Student: The target is a DsrE/DsrF/DsrH-like protein from Actinomycetota: MPRKHLVFFTAADPRTDPGPTWSAYHFAEVAARAGLDAEVRLAGDAVRVAQPDGIADDDRGKELRAKVEAAAGGPFLVSL

The starting nanobody is: EVQLVESGGGLVQAGGSLRLSCVASGIIVSLNKMAWYRQPPGNERDWVATIFGGRTYYADSVKGRFTVSRDNAKNTLYLQMNSLEPEDTATYYCWDVNNRIWGQGTLVTVSS

Predicted starting complex, target first:
Amino acid sequence: MPRKHLVFFTAADPRTDPGPTWSAYHFAEVAARAGLDAEVRLAGDAVRVAQPDGIADDDRGKELRAKVEAAAGGPFLVSL
Amino acid sequence: EVQLVESGGGLVQAGGSLRLSCVASGIIVSLNKMAWYRQPPGNERDWVATIFGGRTYYADSVKGRFTVSRDNAKNTLYLQMNSLEPEDTATYYCWDVNNRIWGQGTLVTVSS
């Protein structure tokens, strides 16, 4: 069967609005664990996840940071 | 052309061990994010393990029993499977995350 390539996109600023970026990582993880070819594409302000202080310090930001760290081991790519 | 060829599958008794190999050409295994998946009969492919940057990661169902590794000189990825259970029965696939290429798979059957 042909393999689908699923791209989960986010441009939201993770310092002020971590939710959309959390969702992109979460759905990519779910898809990849289910055997689909998944990727997270970071654009605009979302590239701040790569900066030391680029993610909010509130509870939503902590959840995103955990997702970003877990993605190092996930079976999907994160691209800019 | 990137190719991944799995081998080492077979029939094994529960509690036994088996080592799978994935020989790669057209890529350098140590530079890519590489993963093992498995597909139980009649089911979807499930992630098993990933190796990248000298670190290894495992699905909860195999943690402590399976070990992913590589041999850079042979450009080969391994999956050591210990304490095998009947639910580990599946076709096992090597996956190159960077190039999005699957191997052809190798069948593992674990009998009780």
């Amino acid at each position: 069967m042909p393999r689908k390539h699923l791209v989960f996109f986010t441009a939201a600023d993770p310092r002020t609005d971590p939710g959309p970026t959390w969702s992109a990582y979460h759905f990519a993880e779910v898809a990849a664990r289910a055997g689909l070819d998944a990727e997270v594409r970071l654009a605009g302000d979302a590239v701040r996840v790569a900066q030391p202080d680029g993610i909010a310090d509130d509870d939503r930001g902590k959840e995103l940071r955990a997702k970003v760290e877990a993605a190092a081991g996930g079976p999907f790519l994160v691209s800019l | 052309e990137v190719q991944l060829v799995e081998s080492g599958g077979g029939l094994v008794q529960a509690g036994g061990s088996l080592r799978l190999s994935c020989v790669a050409s057209g890529i350098i295994v140590s530079l890519n994010k590489m993963a093992w998946y498995r597909q139980p009969p009649g089911n979807e492919r499930d992630w098993v393990a990933t190796i990248f940057g000298g670190r290894t990661y495992y699905a909860d169902s195999v943690k402590g029993r399976f070990t992913v590794s590589r041999d850079n000189a042979k450009n080969t990825l391994y999956l050591q499977m210990n304490s095998l259970e009947p639910e580990d029965t599946a076709t096992y696939y090597c996956w190159d995350v960077n190039n999005r290429i699957w191997g052809q798979g190798t069948l593992v059957t674990v009998s009780s």

Tutor: All structures and binding changes here are computed predictions, not laboratory measurements.

Student: Numbering sequentially along each chain, does the nanobody mutant with Tyr57→Trp and Asn98→Gly hold onto the target as well as before?

Tutor: No, it is predicted to hold less well. In the parent, Tyr57 in CDR2 rests against target Ala72 and Gly73, while Asn98 in CDR3 grazes target Leu77. The mutant has no reliable modelled placement, so its contacts are unknown. The starting design remains the parent.

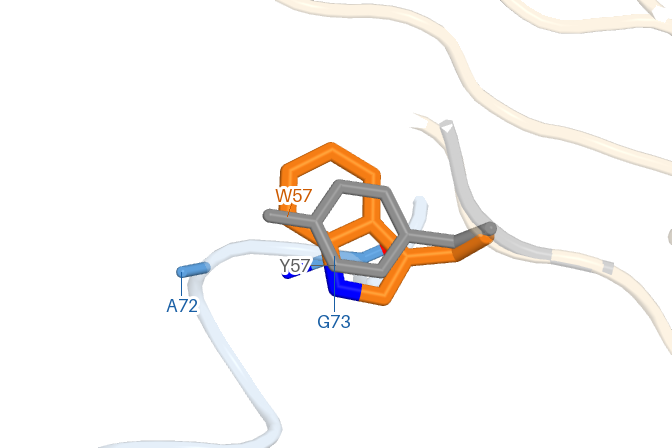
Tyr57→Trp is overlaid on the parent's pose, with the old side chain gray, the new one orange, and target Ala72 and Gly73 blue. The close-ups each come from a single predicted structure, whose polar contacts are dashed; a bond that most other predictions lack is treated as absent in the text.

Student: Should I expect Lys33→Arg with Tyr57→Arg to boost binding?

Tutor: No, expect a decline. Lys33 in CDR1 hydrogen-bonds to the backbone of target Gly74 and Phe76. Arginine keeps the charge, but its broad tip may fit there poorly. The aromatic ring at binder position 57 also goes, and without a dependable pose, either could be responsible.

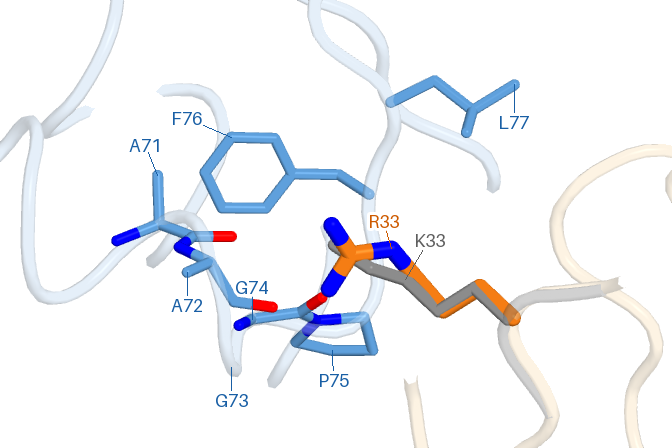
Lys33→Arg is overlaid on the parent's pose beside target Ala71 through Leu77.

Student: What do Thr50→Ile and Phe52→Leu do to binding?

Tutor: Decline, and the predicted drop is large. In CDR2, Thr50 sits against target Gly73 and hydrogen-bonds to its backbone, whereas Phe52 makes no consistent contact. The mutant's placement is uncertain, but isoleucine may be too bulky so near the target's main chain.

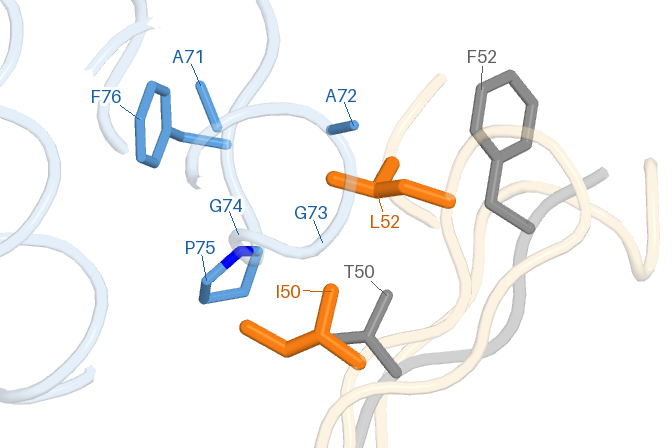
Thr50→Ile and Phe52→Leu are superimposed on the parent's pose near target Ala71 through Phe76.

Student: True or false: with Thr50→Tyr and Arg100→Gly, the mutant binds less tightly than the parent.

Tutor: True, far less tightly in the prediction. Arg100 in CDR3 lies against target His5 and Asp37 and forms salt bridges with Asp37 and Glu39. Glycine can supply no such side-chain contacts, and tyrosine may crowd target Gly73. No trustworthy pose emerges to show which matters more.

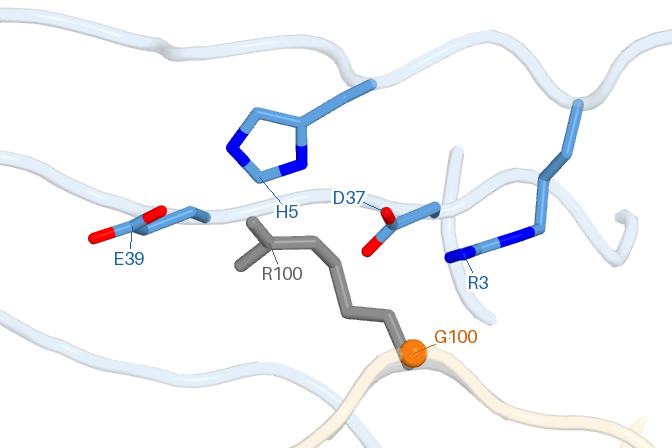
Arg100→Gly is laid onto the parent's pose with target Arg3, His5, Asp37 and Glu39.

Student: Is binding enhanced by Gly54→Asp and Arg55→Lys?

Tutor: No, predicted binding is essentially unaltered. Neither CDR2 position touches the target consistently, before or after, which may explain why the added negative charge is tolerated. The pair is not carried forward.

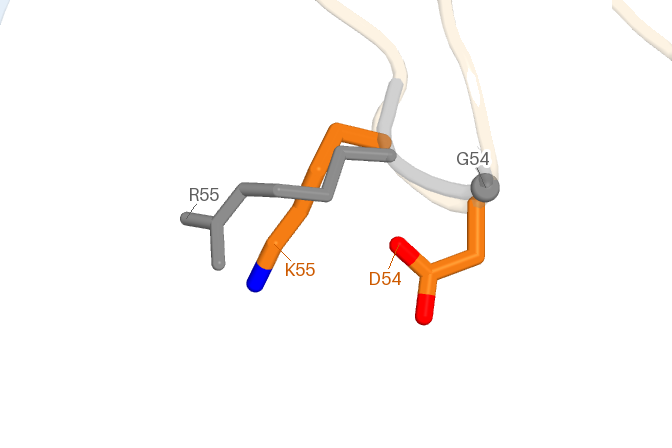
Gly54→Asp and Arg55→Lys appear with no target residue close enough to draw.

Student: Would ordering Lys33→Gln with Arg100→Asp give me a better binder?

Tutor: No, a worse one is predicted, with no clear binding arrangement. Glutamine is shorter than lysine and neutral, so it may serve the target's backbone less well. Aspartate puts a negative charge where arginine paired with target Asp37 and Glu39, plausibly turning attraction into repulsion.

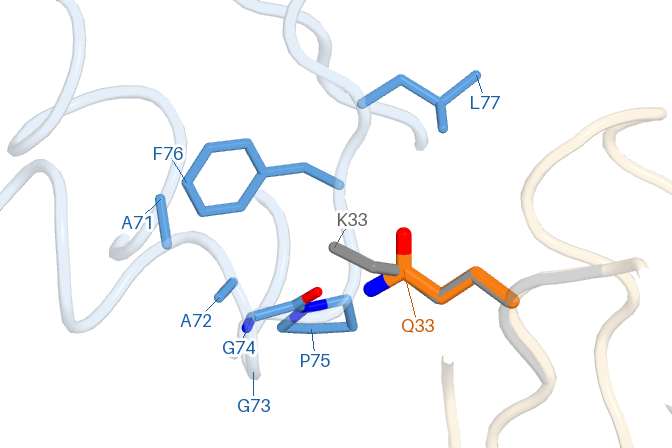
Lys33→Gln is overlaid on the parent's pose alongside target Ala71 through Leu77.

Student: Does the mutant with Thr50→Ile and Phe52→Ser hold on as well as the parent?

Tutor: No, its computed hold is weaker, and its contacts are unresolved. Isoleucine again replaces the threonine lying against target Gly73. Losing alongside two different residues at binder position 52 casts suspicion on isoleucine, although neither mutant isolates it.

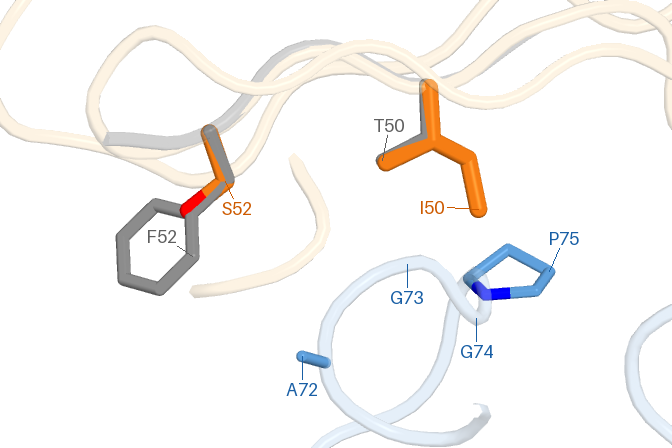
Thr50→Ile and Phe52→Ser are laid onto the parent's pose near target Ala72 through Pro75.

Student: Should I expect a boost from Thr50→Val and Trp95→Tyr?

Tutor: Yes, a large boost is predicted. Val50 gives up threonine's hydrogen bond but keeps touching target Gly73 and adds Pro75. Valine is about threonine's size and nonpolar, which probably suits the proline ring. In CDR3, Trp95 leaned on target Asp37, whereas Tyr95 lies against target Arg3 and hydrogen-bonds to it. The credit cannot be divided, and both mutations enter the new parent.

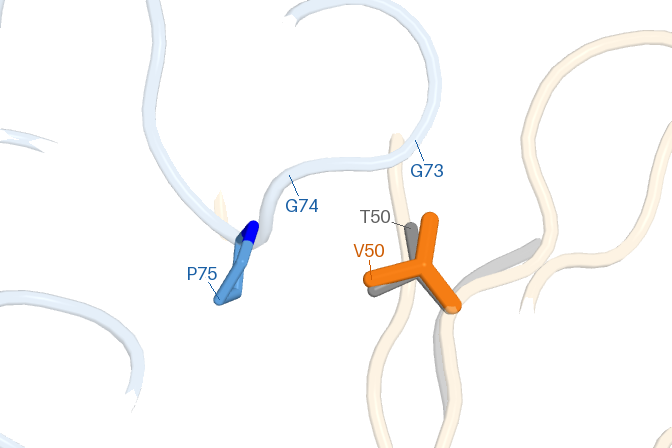
Thr50→Val is shown with target Gly73, Gly74 and Pro75.

Student: Give me a verdict on the effect of Val97→Ser with Arg100→Tyr.

Tutor: Decline, predicted to be steep. Val97 in CDR3 nestles against target Pro75, Phe76 and Leu77, a nonpolar stretch likely to suit serine poorly. In this parent, Arg100 hydrogen-bonds to target His5 and forms a salt bridge with Asp37, a charge pairing tyrosine cannot make. The replacements' contacts are uncertain.

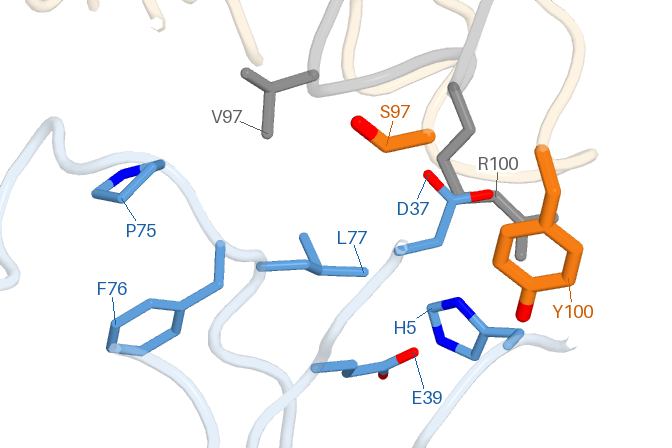
Arg100→Tyr and Val97→Ser appear with target His5, Asp37, Glu39 and Pro75 through Leu77.

Student: True or false: Phe52→Met with Val97→Tyr loosens binding.

Tutor: True, modelled binding is much looser, with no reliable pose. The parent's Phe52 only brushes target Ala72, so the more closely engaged Val97 is the likelier source. Tyrosine may be too large for valine's place against target Pro75 through Leu77.

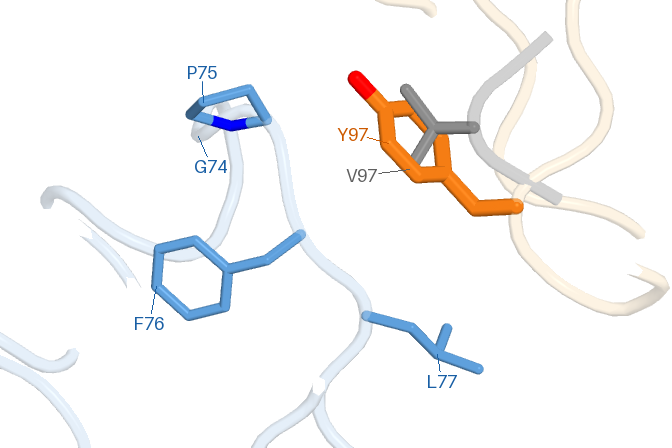
Val97→Tyr is shown beside target Gly74 through Leu77.

Student: Do Tyr57→Ile and Arg100→Lys enhance binding?

Tutor: No, it is predicted to be greatly diminished. Isoleucine lacks the flat ring that covers target Ala72 and Gly73. Lysine stays positive but may not engage target His5 and Asp37 together as arginine's branched tip does. Both ideas are inferences, since the mutant cannot be placed with confidence.

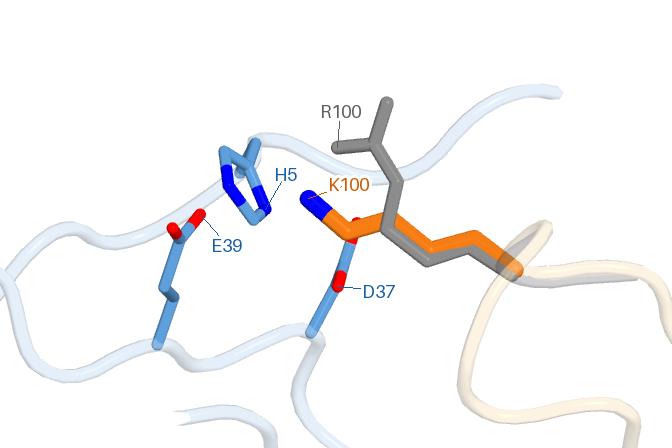
Arg100→Lys is superimposed on the parent's pose near target His5, Asp37 and Glu39.

Student: Would I get a better binder by ordering Phe52→Leu with Arg100→Gly?

Tutor: No, expect a far worse one. Its pose is unresolved, but glycine removes the side chain that reaches target His5 and Asp37, with nothing added to compensate. That probably matters more than altering Phe52's glancing contact with target Ala72.

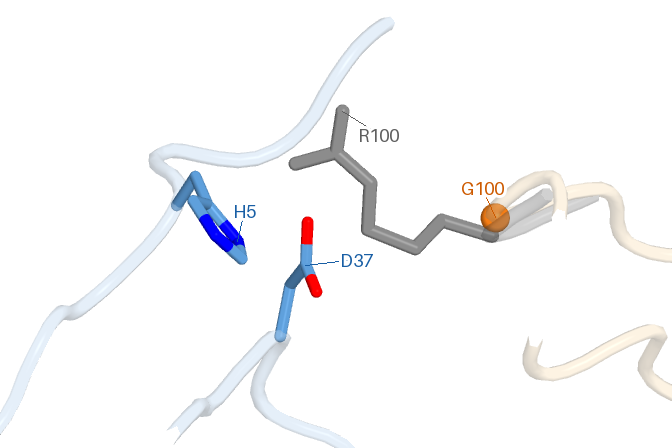
Arg100→Gly is overlaid on the parent's pose beside target His5 and Asp37.

Student: With Tyr57→His and Arg100→Asn, does the nanobody hold on as well as before?

Tutor: No, its predicted hold is far weaker. Histidine offers target Ala72 and Gly73 a smaller, more polar ring, and short, neutral asparagine cannot preserve the salt bridge to target Asp37. Either could hurt, and the new contacts are too uncertain to decide.

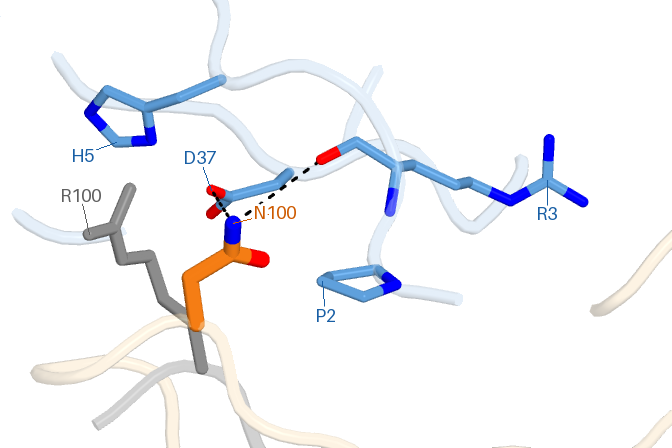
Arg100→Asn is shown with target Pro2, Arg3, His5 and Asp37.

Student: Are Tyr57→Phe and Tyr95→Glu likely to boost binding?

Tutor: No, expect a sharp decline, with no settled pose. Phenylalanine retains the ring that meets target Ala72 and Gly73, losing only the hydroxyl. Glutamate replaces the tyrosine bonded to target Arg3 and may bring negative charge near Asp37. That makes glutamate the stronger suspect, without clearing phenylalanine.

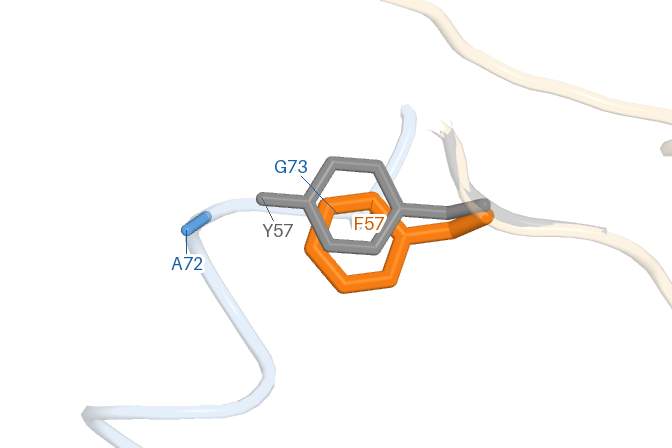
Tyr57→Phe is laid onto the parent's pose next to target Ala72 and Gly73.

Student: What verdict describes binding after Tyr57→Thr and Arg100→Thr?

Tutor: Decline, a large one by prediction. Thr57 touches target Gly73 and hydrogen-bonds to its backbone, but loses Ala72. Thr100 still touches target Asp37, without the salt bridge or the His5 contacts. Elsewhere, binder Tyr95 gains a hydrogen bond to target Asp37, while framework Tyr37 loses target Pro75. The new hydrogen bonds apparently fail to repay the lost packing and charge pairing.

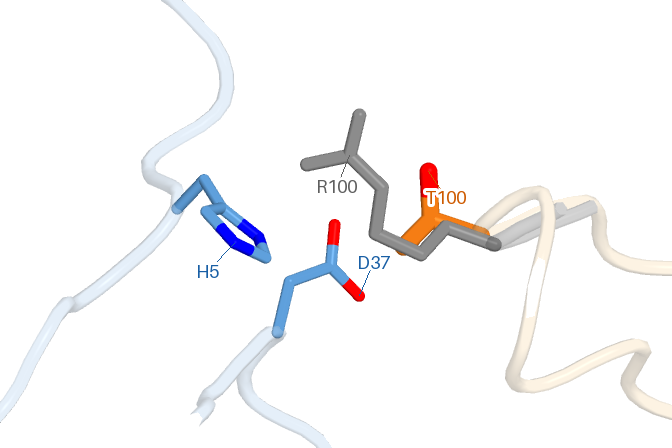
Arg100→Thr appears beside target His5 and Asp37.

Student: True or false: the mutant with Val50→Met and Phe52→Trp binds less tightly than the parent.

Tutor: True, it is computed to bind far less tightly, and its placement is unclear. Valine fits against target Gly73 and Pro75, where methionine may be too long, consistent with the isoleucine and tyrosine mutants there. Tryptophan could also crowd target Ala72.

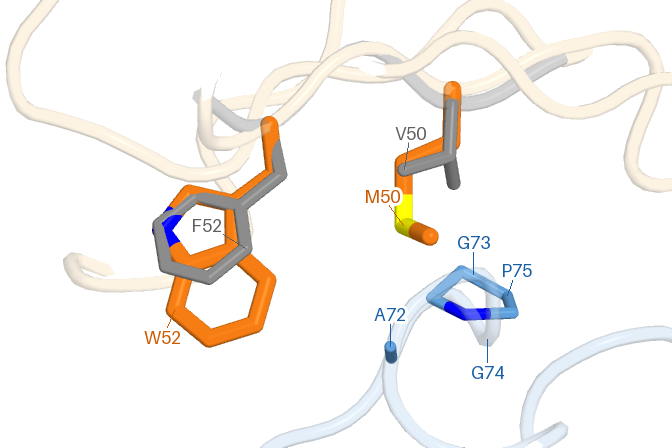
Val50→Met and Phe52→Trp are overlaid on the parent's pose near target Ala72 through Pro75.

Student: Is binding enhanced by Gly53→Ser and Gly54→Asp?

Tutor: Yes, predicted binding is enhanced, and this mutant becomes the parent. Neither CDR2 position has a lasting target contact before or after, so contacts do not explain the gain. Replacing flexible glycines might steady the loop, but that is conjecture.

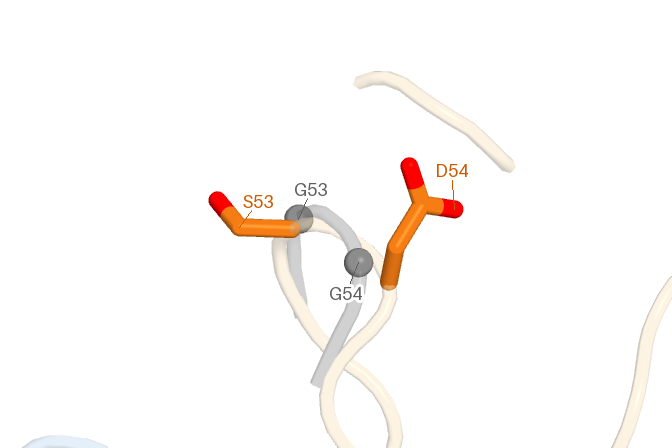
Gly53→Ser and Gly54→Asp are shown with no target residue near enough to draw.

Student: Would ordering Tyr95→Lys with Arg100→Gln give me a better binder than I have now?

Tutor: Yes, a better binder is predicted, and both mutations are kept. Lys95 gives up tyrosine's contacts with target Arg3 and takes over the salt bridge to Asp37 from binder Arg100. Gln100 loses target His5 but still touches Asp37, hydrogen-bonds to the backbone of Ala38, and uses its own backbone to bond to Arg3.

Framework Trp102 gains contact with target Gly35 and a hydrogen bond to Asp37. Binder Lys33 now touches target Leu77, while binder Val50 leaves target Gly73. Relocating the positive charge may be what makes the arginine dispensable here.

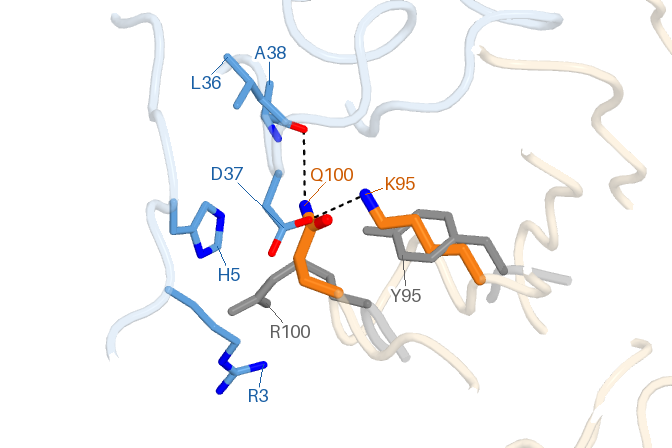
Arg100→Gln and Tyr95→Lys appear with target Arg3, His5, Leu36, Asp37 and Ala38.

Student: Which design comes out best overall?

Tutor: The one carrying Thr50→Val, Gly53→Ser, Gly54→Asp, Trp95→Lys and Arg100→Gln. Its interface is confidently modelled, and its predicted binding is far better than the starting design's.

Its sequence is: EVQLVESGGGLVQAGGSLRLSCVASGIIVSLNKMAWYRQPPGNERDWVAVIFSDRTYYADSVKGRFTVSRDNAKNTLYLQMNSLEPEDTATYYCKDVNNQIWGQGTLVTVSS

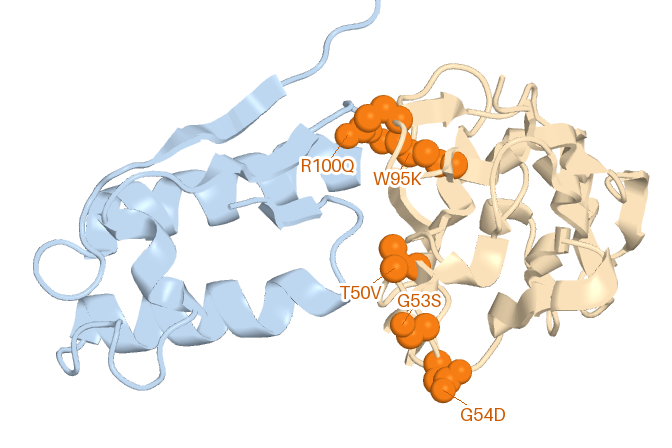
The whole complex shows the target in pale blue and the binder in pale orange, with side chains that differ from the start as orange spheres.

Student: What does this target want from a binder?

Tutor: Along target Ala71 through Leu77, the predictions favor backbone hydrogen bonds and close packing. Binder Lys33 bonds to the backbone of target Ala71, Ala72, Gly74 and Phe76. Compact, nonpolar valines at binder positions 50 and 97 meet target Pro75, and the ring of binder Tyr57 covers target Ala72 and Gly73. Framework Tyr37 and Trp47, never varied, also touch that proline and bond to the backbone of target Ala32 and Arg33, respectively.

At target Asp37, the predictions favor a positive partner, best supplied here by binder Lys95 with Gln100 and Trp102 alongside. They also favor binder Ser53 and Asp54 together, for unclear reasons.

Since the mutations come in pairs, the warnings are inferences. On the binder, avoid side chains larger than valine at 50, polar or bulky ones at 97, acidic ones at 95 or 100, and replacements for Lys33 or Tyr57. Avoid removing the salt bridge to target Asp37 unless another residue takes it over.